Interviewer: The target is a NIF family HAD-type phosphatase from Gammaproteobacteria: MNSNKLKSSYEFSIAPNSVLALDLEGTLISNAMSQIPRPNLHPFLTNCKQAFQRIVIFTAINEERFRKIAILLSDEGAAPEWFKDLEYINWSGEHKDLNFIPNSNMSRTILVDDRVEYIQPSQIDYWLYIPEFAPPYPGADNELNLLWEKLLKRHSDLMK

The starting design is a 94-residue minibinder: SEEEIEEMLEHMKRLIEDLKRAIRLGADEEGLDELIREFVKAMIKKYPSFVELADRVADRAEERFGKKDPEAKKLIELFRKVAKEVIEEYLEEQ

How does it sit?

Designer: Two binder helices meet two target loops. On the first helix, H11 and R14 lie against the target's P136 and Y137, while D18, R21 and L25 cover its S34 to I36. R21 also forms a salt bridge with the target's E76. On the second, L35 and M43 meet the target's M33 and P136. All structures and binding effects here, however plausible, are computed, not measured.

Interviewer: Take H to Q at position 11 with L to Y at position 25. H11 touches the target's P136, and L25 its S34, Q35 and L72. Do they compromise binding?

Designer: Yes, predicted binding is compromised. No reliable pose emerges, so I can't separate their effects.

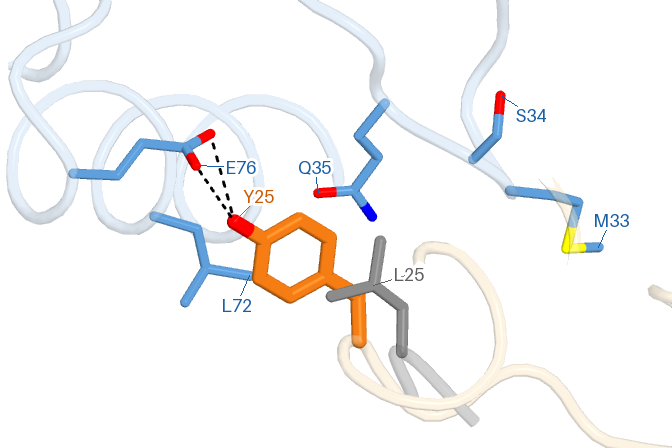
L to Y at position 25 near the target's Q35 and L72, with the old side chain gray, the new orange and target residues blue. Dashes in these pictures mark polar contacts in a single prediction; a bond that most other predictions lack is treated as absent in the text.

Interviewer: I only have budget for improvements. Does R to N at position 14, L to I at 35 and K to Y at 46 qualify? The originals meet the target's Y137, M33 and, faintly, P136.

Designer: It doesn't; predicted binding falls sharply, and the placement is uncertain. Lost reach at 14 or altered branching at 35 might contribute.

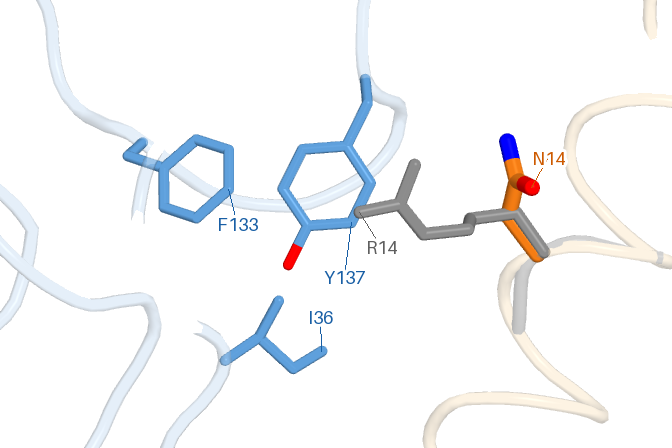
R to N at position 14, overlaid on the earlier pose, near the target's Y137.

Interviewer: A42 grazes the target's P135 and P136. With A to L at position 42, would binding get stronger?

Designer: No, it is predicted to weaken greatly, with no dependable pose. There is probably too little room for leucine beside those rigid prolines.

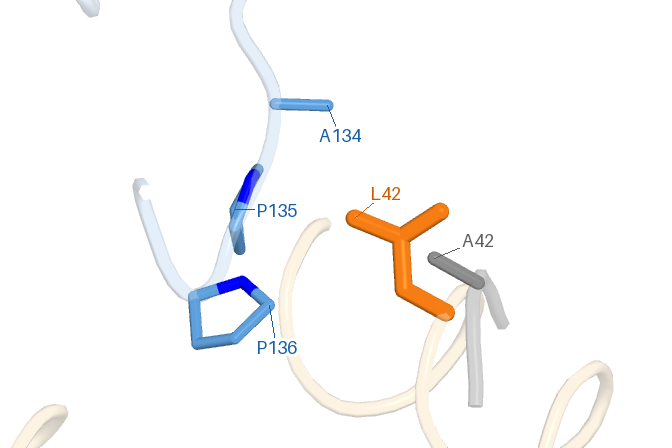
A to L at position 42 near the target's P135 and P136.

Interviewer: Do G to V at position 31, L to N at 35 and A to W at 42 leave binding intact? G31 brushes the target's M33, L35 rests on it, and A42 borders the prolines.

Designer: No, they severely impair modelled binding, and the pose is unresolved. Tryptophan fits the crowding explanation at 42, though the other replacements could also hurt.

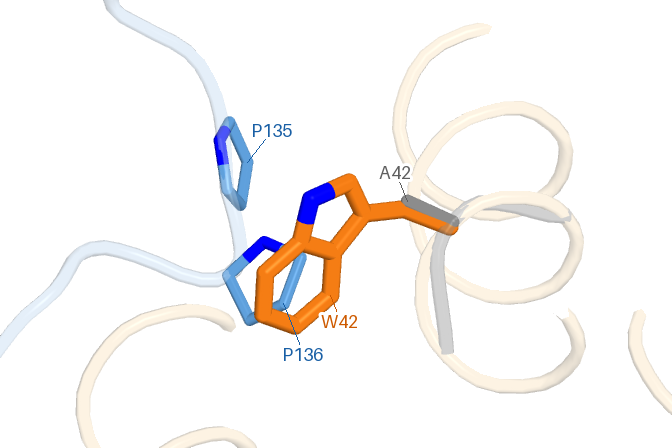
A to W at position 42, overlaid on the earlier pose, near the target's P135 and P136.

Interviewer: What happens with D to N at position 18, L to F at 25 and L to E at 35? The originals touch the target's I36, its S34, Q35 and L72, and its M33, respectively.

Designer: Predicted binding gets weaker, without a trustworthy pose. A charge beside the greasy methionine may be costly, but it is not tested alone.

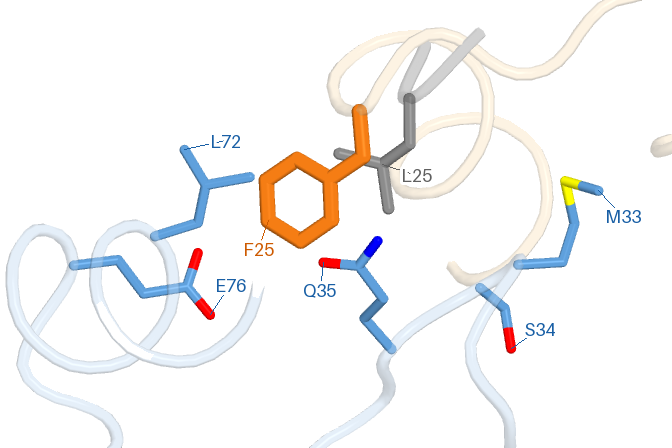
L to F at position 25 near the target's S34, Q35 and L72.

Interviewer: F39 only skims the target's P135. Label F to I at position 39 as gain, loss or neutral.

Designer: A large predicted loss, with no settled pose. That faint contact hardly explains it. Isoleucine branches close to the backbone and may disturb the helix or its packing.

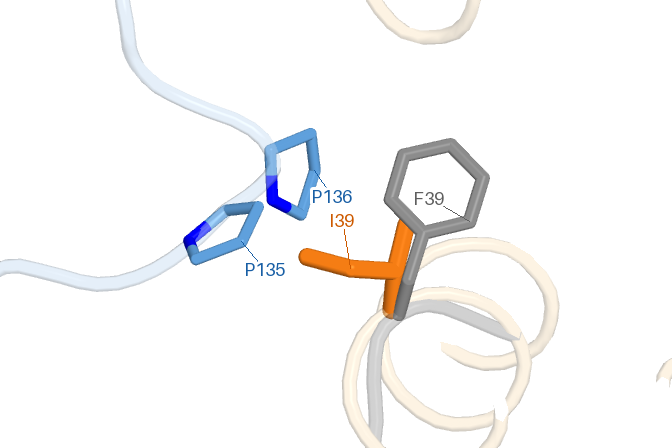
F to I at position 39, overlaid on the earlier pose, near the target's P135 and P136.

Interviewer: D18 touches the target's I36, A22 grazes its M33 and S34, and L35 meets its M33. Tell me if D to E at position 18, A to N at 22 and L to V at 35 compromise binding.

Designer: Yes, heavily, in the prediction. With three replacements and no clear pose, I can't assign blame. The starting design remains the running best.

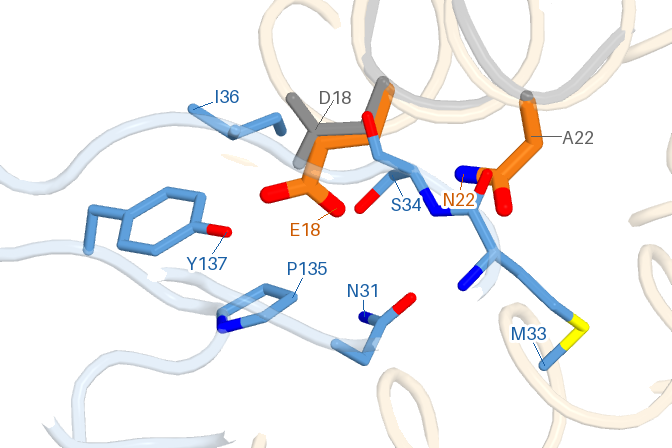
D to E at position 18 and A to N at 22, overlaid on the earlier pose, near the target's M33, S34 and I36.

Interviewer: Does H to D at position 11, A to T at 27 and F to M at 39 earn my budget? H11 meets the target's P136, loop residue A27 has no steady partner, and F39 skims its P135.

Designer: It does; predicted binding rises greatly, making this the running best. D11 keeps the P136 contact, T27 reaches the target's M33, and M39 settles against P135. The binder's L15 and A42 now engage P136 and P135, while its R14 and M43 lose their contacts. Better coverage of both loops may explain it, but the credit is shared.

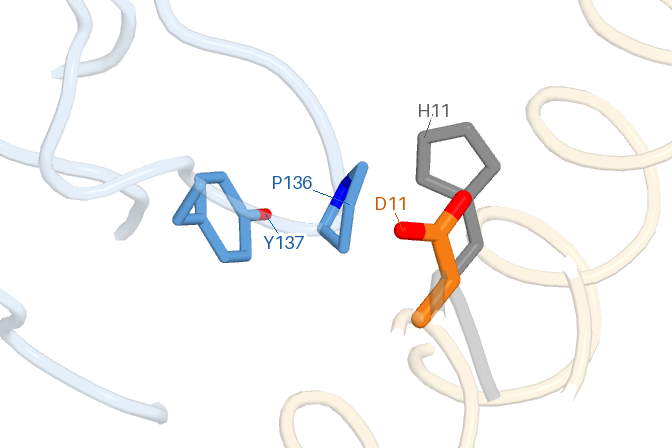
H to D at position 11 near the target's P136 and Y137.

Interviewer: D11 and L15 now touch the target's P136, and M39 its P135. Would D to Y at position 11, L to I at 15 and M to E at 39 strengthen binding?

Designer: No, it is expected to weaken drastically, and no convincing pose appears. Added bulk or a buried charge could spoil the fit around the prolines.

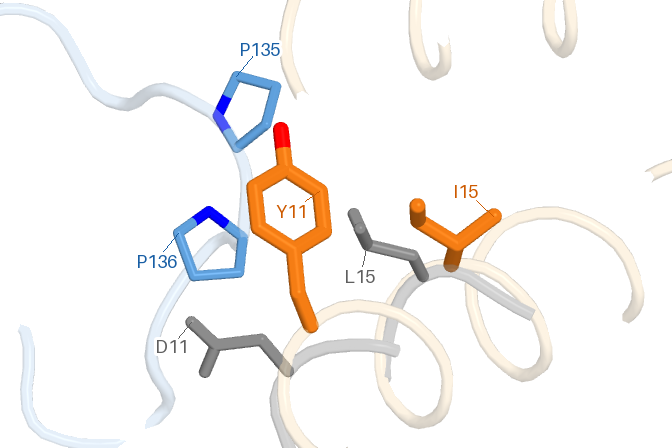
D to Y at position 11 and L to I at 15 near the target's P135 and P136.

Interviewer: E38 lightly brushes the target's P135. Does E to Q at position 38 leave binding intact?

Designer: Yes, essentially untouched in the prediction. Q38 brushes the same proline, and the binder's D18 picks up the target's Y137. The charge at 38 seems unimportant, and the replacement is not kept.

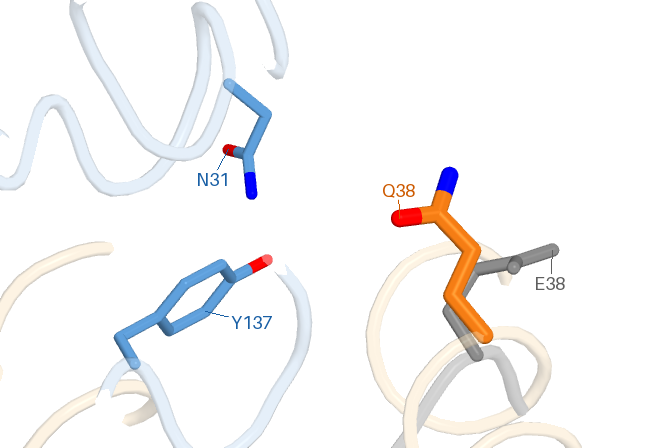
E to Q at position 38, with the target's N31 and Y137.

Interviewer: L25 covers the target's S34, Q35 and L72, and M39 its P135. What happens with L to V at position 25 and M to F at 39?

Designer: Predicted binding improves, and this mutant becomes the running best. V25 touches only Q35, and the restored F39 meets P136. The binder's T27 gains a hydrogen bond to the target's M33 backbone, E34 reaches that methionine, and R21 adds I36, though L15 leaves P136. Smaller valine may let the binder settle closer, but neither replacement is isolated.

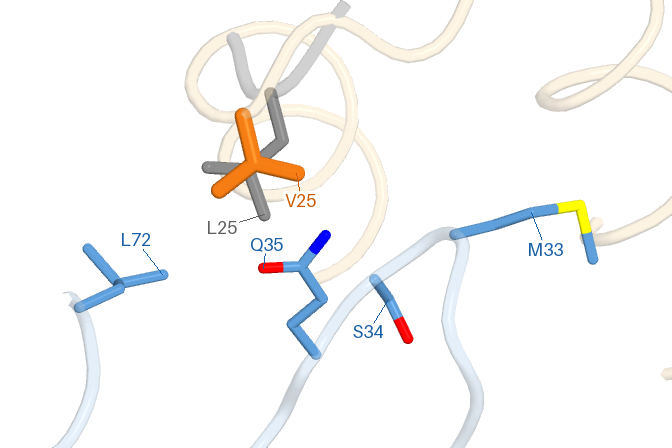
L to V at position 25 near the target's S34, Q35 and L72.

Interviewer: Gain, loss or neutral for D to N at position 18, R to E at 21 and V to M at 25? D18 touches the target's I36 and V25 its Q35. R21 hydrogen-bonds to its S34 and Q35 backbone and pairs with E76.

Designer: A large predicted loss, with the placement in doubt. I suspect position 21, since glutamate cannot donate those hydrogen bonds and would repel E76, but the other replacements may contribute.

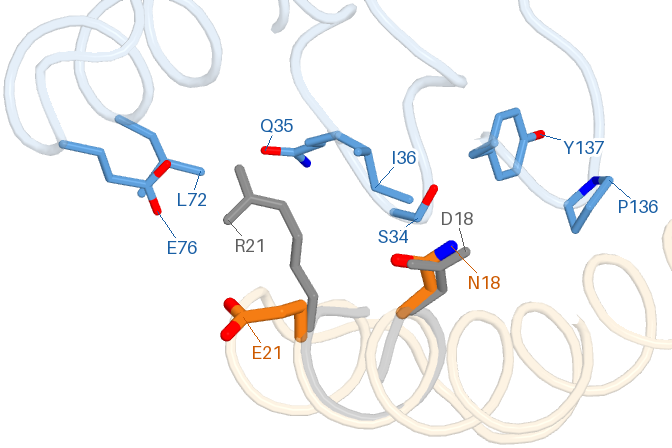
R to E at position 21 and D to N at 18, overlaid on the earlier pose, near the target's S34, Q35, I36 and E76.

Interviewer: L35 lies against the target's M33 and S34. Does L to F at position 35 compromise binding?

Designer: Yes, predicted binding drops steeply. F35 keeps S34 and reaches the target's Y137 but gives up M33. Leucine's particular shape seems to matter, as every mutant replacing it fares worse.

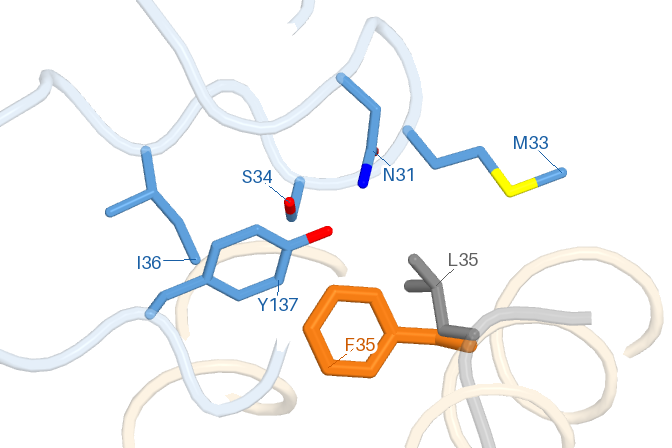
L to F at position 35 near the target's M33, S34 and Y137.

Interviewer: V25 touches the target's Q35. Does V to Y at position 25 qualify as an improvement?

Designer: It doesn't; predicted binding goes far down. Y25 keeps Q35 and adds the target's L72, yet the binder's T27 loses its hydrogen bond to M33. The ring probably props that end of the interface open.

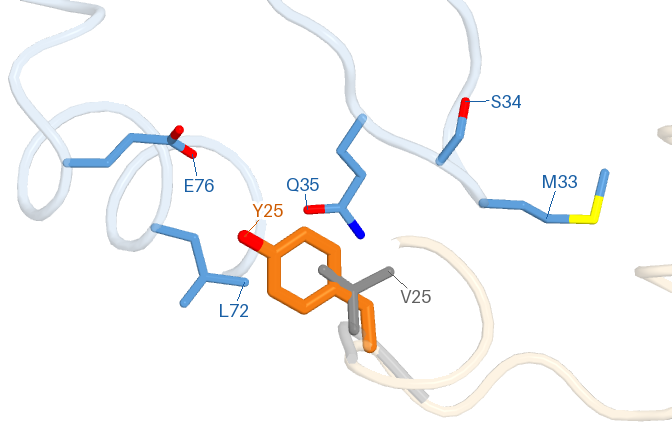
V to Y at position 25 near the target's M33, Q35 and L72.

Interviewer: D18 rests on the target's I36. With D to E at position 18 alone, would binding get stronger?

Designer: Yes, it is predicted to, and the replacement is kept. E18 hydrogen-bonds to the target's N31 and S34 and lies against S34, I36 and Y137. One extra methylene apparently lets it bridge both loops. The earlier loss with E18 therefore probably comes from its companions at 22 and 35.

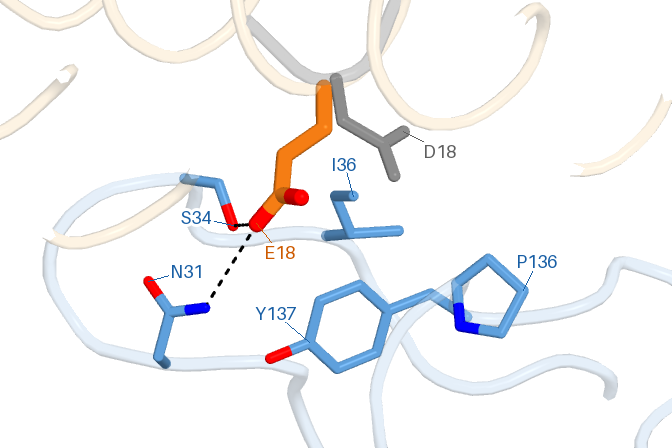
D to E at position 18 near the target's N31, S34, I36 and Y137.

Interviewer: Which design is best overall?

Designer: That mutant, carrying D11, E18, V25 and T27, with F39 restored. It is predicted to bind far better than the start, with a confidently modelled interface: SEEEIEEMLEDMKRLIEELKRAIRVGTDEEGLDELIREFVKAMIKKYPSFVELADRVADRAEERFGKKDPEAKKLIELFRKVAKEVIEEYLEEQ

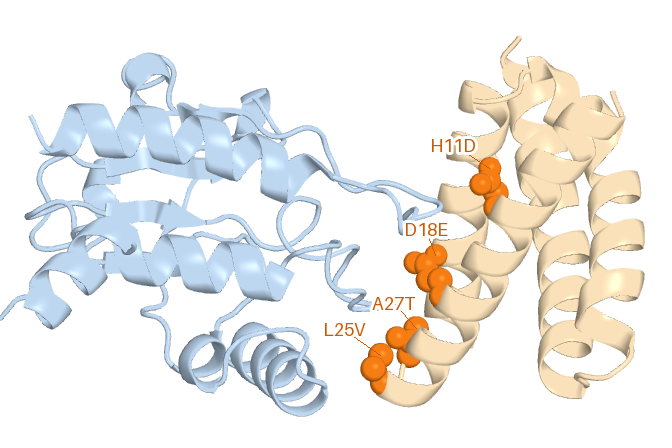
The final complex, with the target pale blue, the binder pale orange and side chains that differ from the start as orange spheres.

Interviewer: What does this target want from a binder?

Designer: The predictions favor gripping both loops. For the target's N31 to I36, they favor glutamate at binder position 18 for reach and hydrogen bonds, and arginine at 21 for the backbone and E76. Compact valine at 25 suits Q35, while threonine at 27 and leucine at 35 hold M33. For the target's P135 to P138, they favor aspartate at 11, arginine at 14, phenylalanine or methionine at 39, and little alanine at 42. The evidence for 11, 14, 21, 27 and valine at 25 comes from combined replacements, so it is less certain.

They disfavor aromatic rings at 25 and 35, bulk at 42, isoleucine at 39 and, more tentatively, a negative charge at 21. Reaching a new target residue seems to be a poor trade when it costs the hold on M33.